# Shaping a nanobody against a Sinomicrobium collagen-like protein

The starting design is a 115-residue nanobody that sits against strands and loops of a collagen-like protein from Sinomicrobium, using all three CDR loops and some framework.

Target sequence: MKRILALLVVTSLAFVSCEGDQGPPGEDGLDGAIGTTYDFFVDFNESNGYSHTLLFADKGIEVFESDGVLVYRSSEYYEDPEGEIDIWKPLSQRVYFTNGDILEYDFEHTFGEVNIFLGGNIEDFGTLSDEYTQNQLFRIIVAPSDFINNANVNLNDYNSVVKELQSYKLNRQ

Starting nanobody: EVQLVESGGGLVQTGDSLRLSCAASGSTIPFFMMAWFRQAPGKQRELVARVSLSGRTYYADFAKVRFTISRDTAKQTVYLQMSSLRPEDTAVYYCAVKLDGLDYWGQGTQVTVSS

Computed backbone of the complex, before any changes:
Amino acid sequence: MKRILALLVVTSLAFVSCEGDQGPPGEDGLDGAIGTTYDFFVDFNESNGYSHTLLFADKGIEVFESDGVLVYRSSEYYEDPEGEIDIWKPLSQRVYFTNGDILEYDFEHTFGEVNIFLGGNIEDFGTLSDEYTQNQLFRIIVAPSDFINNANVNLNDYNSVVKELQSYKLNRQ
Amino acid sequence: EVQLVESGGGLVQTGDSLRLSCAASGSTIPFFMMAWFRQAPGKQRELVARVSLSGRTYYADFAKVRFTISRDTAKQTVYLQMSSLRPEDTAVYYCAVKLDGLDYWGQGTQVTVSS
């Protein structure tokens, strides 16, 4: 499971989402956090109900009612000469175990918050190894609802989503 | 201000049923996660069950068969139906909700199950 190294990779990728930008996001109210990515780690424990809530205002991210939220999880990375590159897969995400257990990572959101939580058919999440519950890496992307609902956008292909969202943002300039 | 008002606790006998209620107020938006925790004397607080905004549930192992969590989002209320109560279920039961990234807790309601 990812640990300190995954945190370092997350930090370097976060620079990409915010680098070069010296001012606040967006010029009009509809351009708030469009295209913004935010990376974070979650520990799922009994004490937090195997869930995590993130408040966008605490991170300086303004999300409008016309926006939606995409969530991705990385459990793997590959190495490239410039560093480690996370492999992002979308939520809802399922892990299938050989004993027939299914672990699900799922989320719900409003324009102000996102909640990430465990599900599936597992009776006791406390029996999961730390690899599935501790230091779990997530990425949030804020995108307009019409972009998210566009049938021509493949939300399962993270790199395509980032590229298409960048094009969407530039076309509104 | 968010306030949680728990009710329905009391003294019951082994095998009895009991329904706990927790009314949450102080917000016009729905709570994402509503939960019940319990704490027996000398023990750590432990999760009993939680329910997401869309109704997705999770139960601690001791609660799976005998307890049912539910919520009424319009009333901002979470319930815990407890059946076939046992002396080891004796504890203070706490309601918990999340709003705006913060956890809020009720004062707790005592459940005592006599043998």
């Amino acid at each position: 499971m990812k640990r300190i190294l995954a945190l370092l990779v997350v930090t370097s990728l976060a620079f990409v989402s915010c680098e070069g930008d010296q001012g606040p996001p967006g010029e009009d109210g509809l351009d708030g956090a469009i295209g913004t990515t935010y990376d974070f780690f979650v520990d799922f424990n009994e004490s937090n109900g195997y869930s995590h809530t993130l408040l966008f205002a605490d991170k300086g991210i303004e999300v409008f009612e016309s926006d939606g939220v995409l969530v991705y999880r990385s459990s793997e990375y590959y190495e490239d000469p410039e560093g480690e590159i996370d492999i992002w897969k979308p939520l809802s995400q399922r892990v299938y175990f050989t004993n027939g257990d299914i672990l699900e990572y799922d989320f719900e959101h409003t324009f102000g918050e996102v909640n990430i939580f465990l599900g599936g058919n597992i009776e006791d999440f406390g029996t999961l190894s730390d690899e599935y519950t501790q230091n779990q890496l997530f990425r949030i992307i804020v995108a307009p609802s019409d972009f998210i609902n566009n049938a021509n956008v493949n939300l399962n292909d993270y790199n395509s989503v980032v590229k298409e969202l960048q094009s969407y943002k530039l076309n509104r300039q | 201000e968010v306030q949680l008002v728990e009710s329905g606790g009391g003294l019951v006998q082994t095998g009895d049923s009991l329904r706990l209620s927790c009314a949450a107020s102080g917000s016009t938006i729905p709570f994402f996660m509503m939960a019940w925790f319990r704490q027996a004397p000398g023990k750590q607080r432990e999760l009993v069950a939680r329910v997401s905004l869309s109704g997705r549930t999770y139960y601690a192992d001791f609660a799976k068969v005998r307890f049912t969590i539910s919520r009424d989002t319009a009333k901002q209320t979470v319930y815990l139906q407890m059946s076939s109560l046992r002396p080891e279920d004796t504890a203070v039961y706490y309601c918990a909700v999340k709003l705006d990234g913060l956890d809020y807790w009720g004062q707790g309601t005592q459940v005592t199950v006599s043998s």

CDR2 lies along the target's acidic Glu104, Asp106 and Glu108 and its aromatic Tyr50, Phe117 and Phe125. CDR1 and CDR3 meet around target Glu113, while the framework rests on target Glu46, Ser47, Tyr50 and Glu123.

All structures and binding outcomes here are computational estimates, and none has been measured. Numbering is sequential along each chain, not by an antibody scheme, and residues belong to the nanobody unless marked as the target's. Each mutant is built on and compared with the current lead, initially the starting design.

## The CDR2 tip

What does aspartate do in place of Leu53, whose backbone hydrogen-bonds to target Glu108?

Predicted affinity decreases sharply, and the model cannot place the nanobody with confidence. A negative charge beside this acidic patch probably causes repulsion.

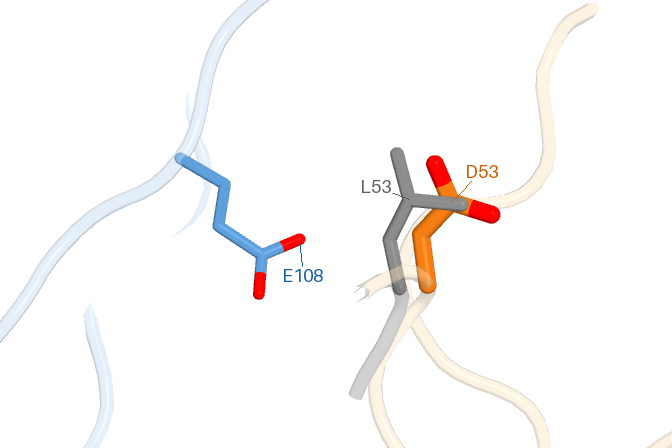
Aspartate in place of Leu53 near target Glu108, with the old side chain gray, the new one orange and the target's residues blue. Throughout, dashed lines are the polar contacts of just the one model drawn; the discussion ignores those that don't recur across predictions.

How about threonine in place of Ser52, which hydrogen-bonds to target Glu108 and rests against target Phe117?

The substitution is predicted to strengthen binding, and this mutant becomes the current lead. Thr52 keeps the Phe117 contact, though the hydrogen bond is absent from this model. Its extra methyl group may fit the aromatic neighbor better or steady the loop.

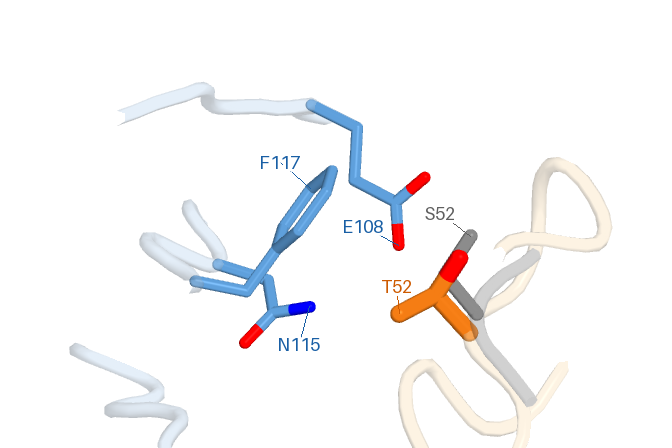
Threonine in place of Ser52, with target Glu108, Asn115 and Phe117.

## The base of CDR3

What follows from glutamine in place of Lys98, which only grazes target Asn48, Ser51 and Thr53?

Predicted affinity increases, so Gln98 joins Thr52 in the current lead. It hydrogen-bonds to the backbone of target Asn48 and Ser51 and to the side chains of target Ser51 and Thr53, while Met33 gains contact with that serine. An amide both donates and accepts hydrogen bonds, which likely suits this uncharged polar patch.

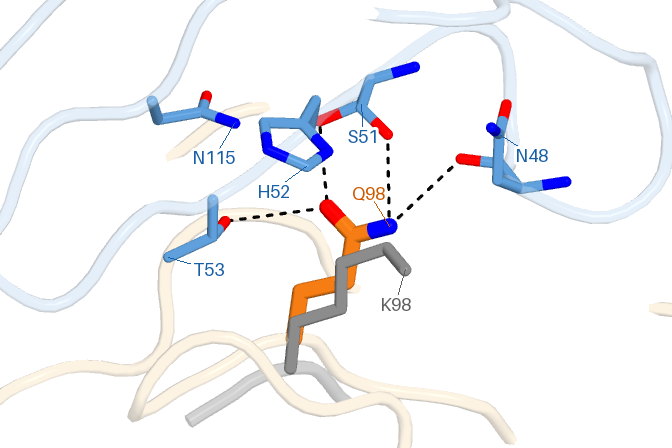
Glutamine in place of Lys98, with target Asn48, Ser51 and Thr53.

And tyrosine in place of Leu99, which lightly brushes target Thr53 and Glu113?

The calculation disfavors it. Tyr99 lies against target Glu113, and Thr52 gains a hydrogen bond to target Glu108, so the contacts do not explain the decline.

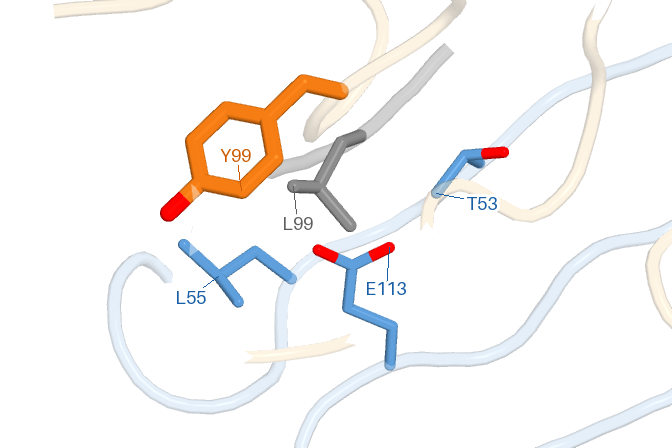
Tyrosine in place of Leu99, with target Thr53, Leu55 and Glu113.

## CDR1 and its neighbors

What happens with arginine in place of Phe32, which nestles among target Thr53, Glu108, His109, Thr110, Glu113 and Asn115?

By the model, this mutant is far less likely to bind. Arg32 forms a salt bridge with target Glu113 but keeps only that residue and Asn115 as partners. The backbones of Leu53 and Ser54 also lose their bonds to target Glu108. One charge pair apparently cannot replace broad nonpolar packing.

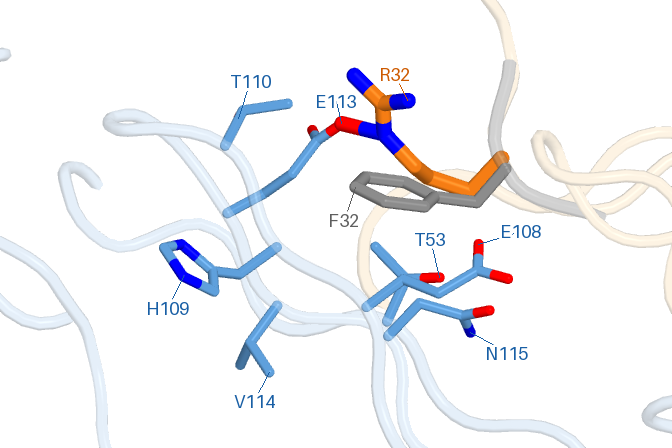
Arginine in place of Phe32, with target Glu108, Thr110, Glu113 and Asn115.

How does tyrosine fare in place of Phe32, in that same niche?

It is predicted to weaken binding. Tyr32 retains most of the packing and adds hydrogen bonds to target Thr110 and the backbone of target Glu113, but leaves target Thr53. The new bonds may not repay the cost of stripping water from the hydroxyl.

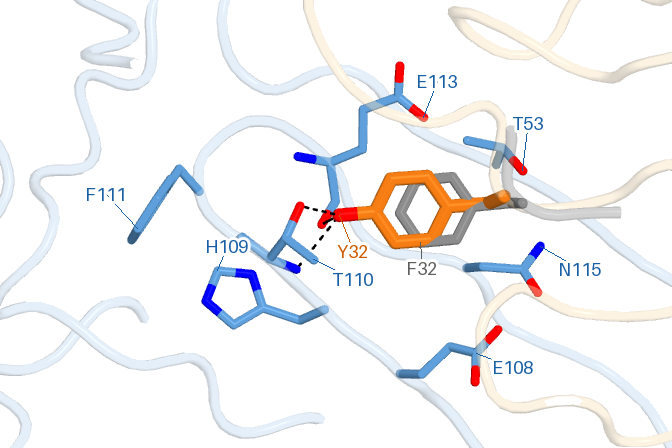
Tyrosine in place of Phe32, with target Thr53, Thr110 and Glu113.

What about serine in place of Thr28, leucine in place of Phe32 and tyrosine in place of Leu99? Thr28 has no lasting target contact, Phe32 fills its niche, and Leu99 skims target Thr53 and Glu113.

The combination is predicted to be neutral and is not kept. Ser28 stays free, Leu32 meets target His109, Glu113, Val114 and Asn115, and Tyr99 takes up target Glu113 as Asp100 loses its backbone bond there. Since Tyr99 alone is disfavored, the other substitutions may compensate.

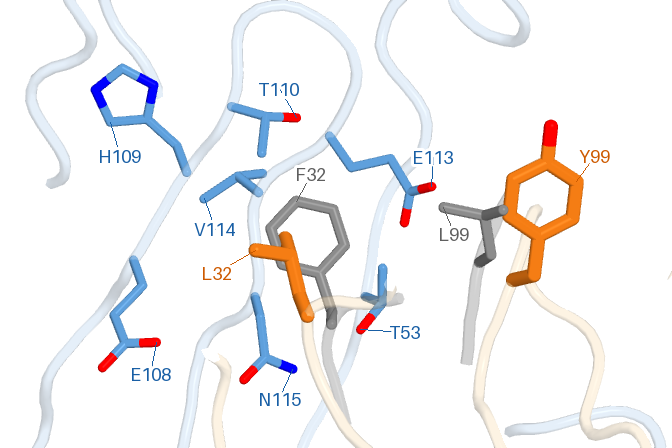
Leucine in place of Phe32 and tyrosine in place of Leu99 near target Glu113, Val114 and Asn115, with the old binder laid onto the new pose.

Does it matter if leucine stands in place of Ile29, which hardly reaches target Glu113?

Predicted affinity is essentially unchanged, and the current lead stands. Leu29 has no persistent target contact, consistent with exchanging similar side chains at the rim.

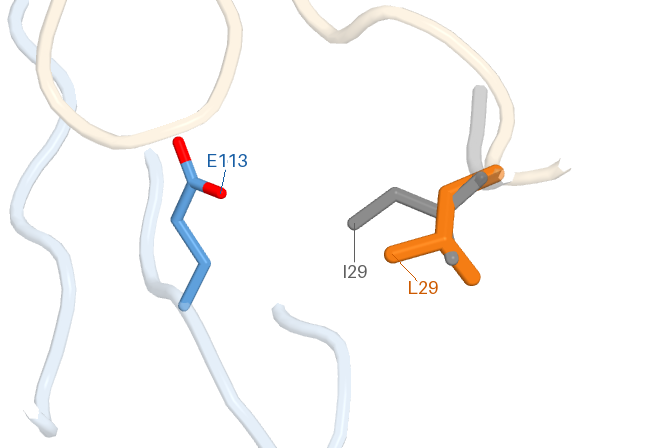
Leucine in place of Ile29, near target Glu113.

## Across the three loops

What comes of valine in place of Leu53, serine in place of Arg56 and threonine in place of Tyr58? Leu53's backbone bonds to target Glu108. Arg56 forms salt bridges with target Glu104 and Asp106 and leans on target Phe117. Tyr58 lies against target Tyr50 and Phe125, hydrogen-bonding to the latter's backbone.

The set is predicted to be strongly deleterious, and no reliable pose emerges. The shorter side chains probably forfeit both salt bridges and aromatic packing, though their individual effects cannot be separated.

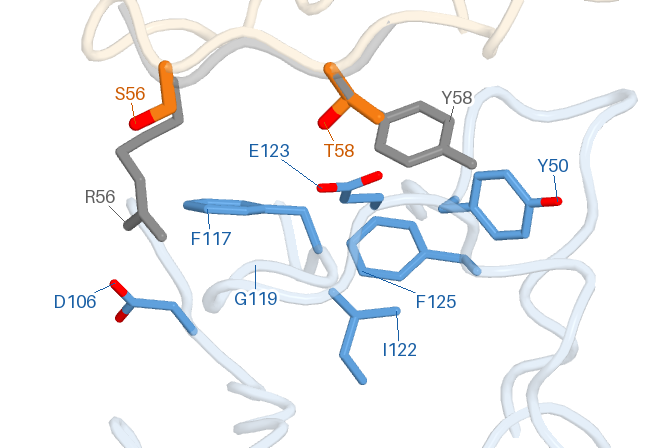
Threonine in place of Tyr58 and serine in place of Arg56 near target Tyr50, Asp106, Phe117 and Phe125, with the mutant laid onto the earlier design's pose.

What is the effect of tryptophan in place of Met33, which sits against target Gly49 and Ser51?

Binding becomes much less likely by the model, which finds no convincing placement. The rigid double ring is probably too bulky for this spot.

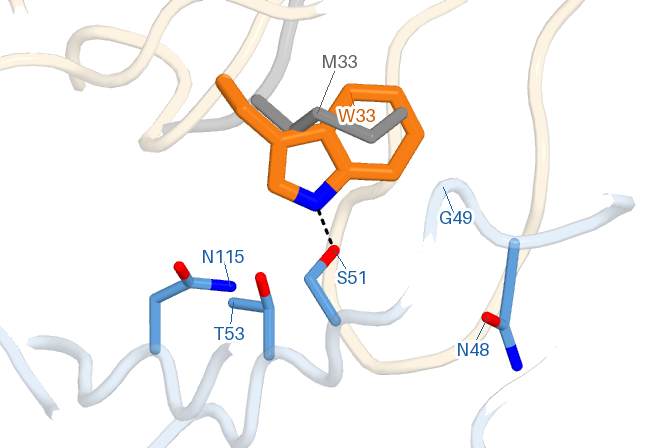
Tryptophan in place of Met33, with target Asn48, Gly49 and Ser51.

How does leucine do in place of Tyr58, the partner of target Tyr50 and Phe125?

Predicted affinity decreases. Leu58 still touches both rings but cannot hydrogen-bond to the backbone of target Phe125, and Asp100 loses its bond to target Glu113. Tyrosine's ring and hydroxyl seem to offer more than nonpolar contact alone.

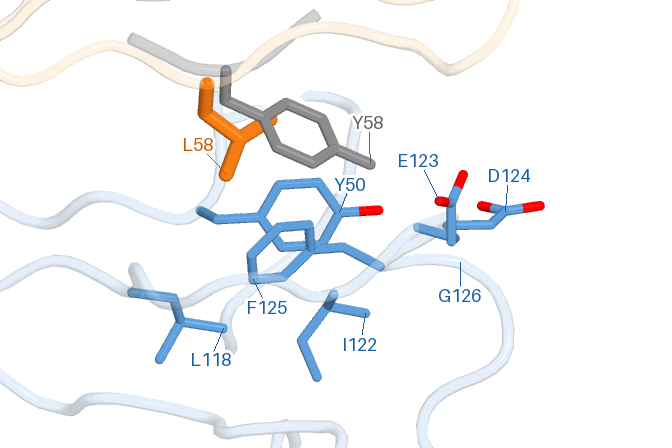
Leucine in place of Tyr58, with target Tyr50 and Phe125.

And serine in place of Gly101, which glances off target Thr53, Leu54, Leu55 and Glu113?

This mutant is disfavored by the calculation. Ser101 only brushes target Thr53, while Asp100 loses its backbone bond to target Glu113 and approaches the like-charged target Asp58. Glycine may permit a loop shape that a side chain disturbs.

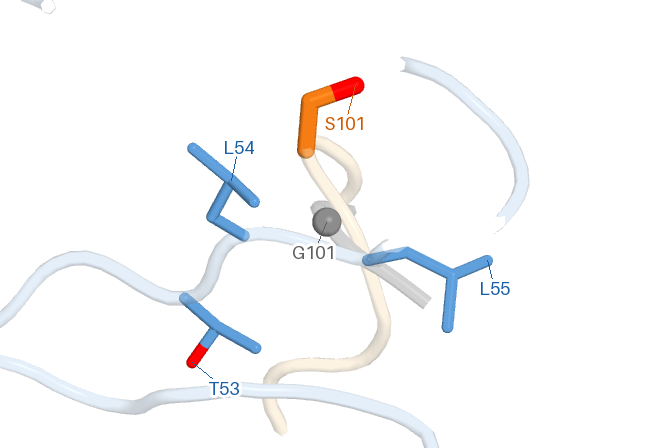
Serine in place of Gly101, with target Thr53, Leu54 and Leu55.

What results from lysine in place of Leu53, methionine in place of Tyr58 and tyrosine in place of Gly101? The old residues respectively bond to target Glu108, rest on target Tyr50 and Phe125, and skim the target strand around Thr53.

Predicted affinity falls steeply, with no trustworthy pose. Losing Tyr58 and Gly101 may both contribute, as the single substitutions suggest, but the lysine's effect is unknown.

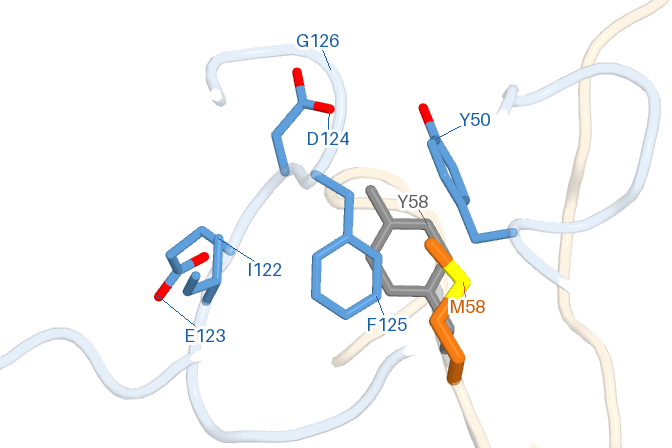
Methionine in place of Tyr58, with target Tyr50, Glu123 and Phe125.

What about isoleucine in place of Thr52, lysine in place of Arg56 and threonine in place of Gly101? Thr52 and Arg56 share target Phe117, Arg56 also bridges target Glu104 and Asp106, and Gly101 lies near target Thr53.

Together they are predicted to weaken binding greatly. Ile52 touches target Glu108 and Phe117, Lys56 keeps only the bridge to target Asp106, and Thr101 hydrogen-bonds to target Asp58. The pose shifts, and Phe32 loses target Thr53, Glu108 and His109. These losses probably outweigh the gains, though no single substitution can be blamed.

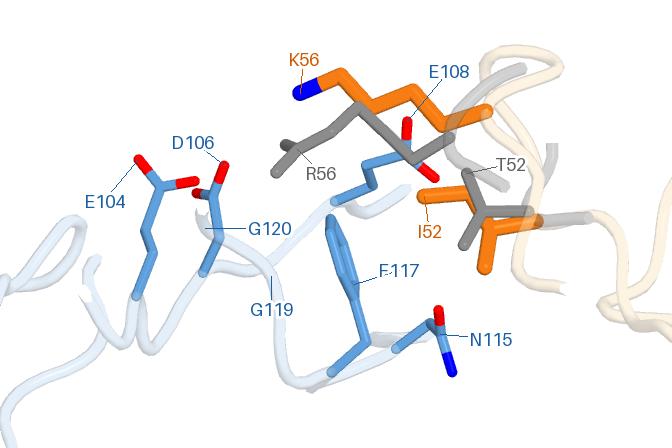
Lysine in place of Arg56 and isoleucine in place of Thr52, with target Glu104, Asp106, Glu108 and Phe117.

What does valine do in place of Gln98, which hydrogen-bonds to target Asn48, Ser51 and Thr53?

The calculation strongly disfavors it. Val98 scarcely reaches target Thr53 and makes none of those bonds. With the lysine comparison, this suggests the site needs both reach and a neutral polar tip.

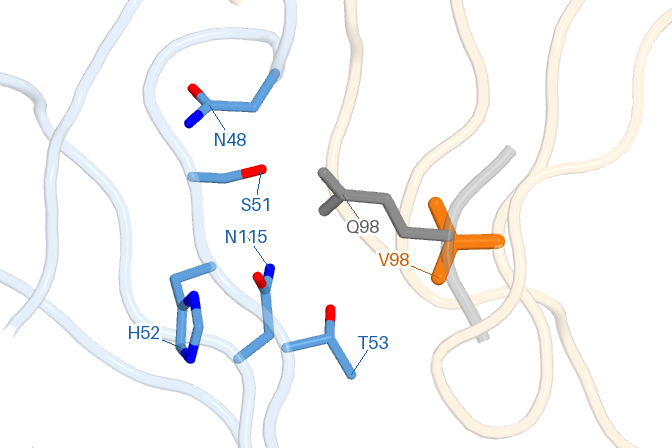
Valine in place of Gln98, with target Asn48, Ser51 and Thr53.

How about methionine in place of Tyr59, which makes only slight contact with target Glu123?

A large drop in affinity is predicted. Met59 makes the same marginal contact, so the interface offers no explanation. The tyrosine might support the nanobody's own fold.

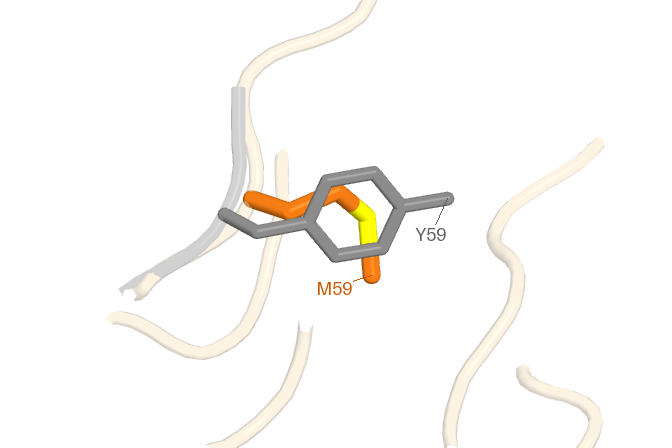
Methionine in place of Tyr59, with no target residue close enough to be drawn.

What happens with leucine in place of each of Ile29, Phe32 and Met33? Ile29 grazes target Glu113, Phe32 spans its niche from target Thr53 to Asn115, and Met33 touches target Gly49 and Ser51.

The trio is predicted to be beneficial and becomes the current lead. Leu29 reaches target Phe111, and Leu33 rests on target Ser51. Leu32 lies along target Glu113, Val114 and Asn115, with a backbone hydrogen bond to Asn115. Target Ser51 now hydrogen-bonds to Arg50 instead of Gln98, which gains a bond to the backbone of target Thr53. The leucines may let CDR1 settle more closely, but the credit belongs to the set.

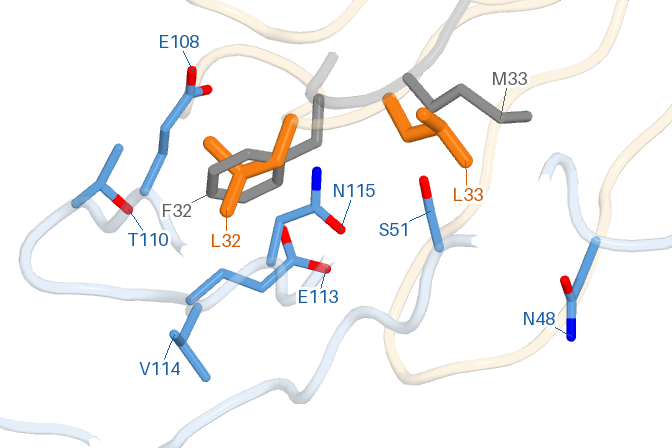
Leucine in place of Phe32 and Met33, with target Ser51, Glu113, Val114 and Asn115.

## The whole interface

The best design carries Leu29, Leu32, Leu33, Thr52 and Gln98. Its interface is modelled with confidence, and it is predicted to bind far better than the starting design.

Final nanobody: EVQLVESGGGLVQTGDSLRLSCAASGSTLPFLLMAWFRQAPGKQRELVARVTLSGRTYYADFAKVRFTISRDTAKQTVYLQMSSLRPEDTAVYYCAVQLDGLDYWGQGTQVTVSS

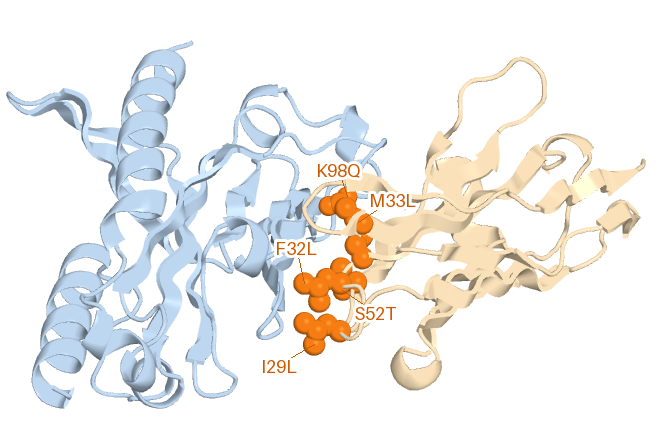
The final complex, with the target pale blue, the nanobody pale orange and the side chains that differ from the start as orange spheres.

What does this target want from a binder?

In CDR2, the predictions favor threonine at 52 against target Phe117 and a tyrosine at 58 that both packs and hydrogen-bonds at target Phe125. They also support keeping Arg56 opposite target Glu104 and Asp106, although it is only ever changed in combination. Residues 52 to 54 hydrogen-bond to target Glu108 in the final model.

In CDR3, they favor glutamine at 98 for the polar patch around target Asn48 and Thr53, and glycine at 101, whose backbone pairs with that threonine. In CDR1, they favor moderately sized nonpolar side chains, with leucines at 29, 32 and 33 acting together.

The calculations argue against a negative charge at 53, a charge or hydroxyl at 32, great bulk at 33, a short nonpolar residue at 98, tyrosine alone at 99 and methionine at 59. An added salt bridge or hydrogen bond does not by itself raise predicted affinity, so each is best weighed against the packing and backbone contacts it displaces.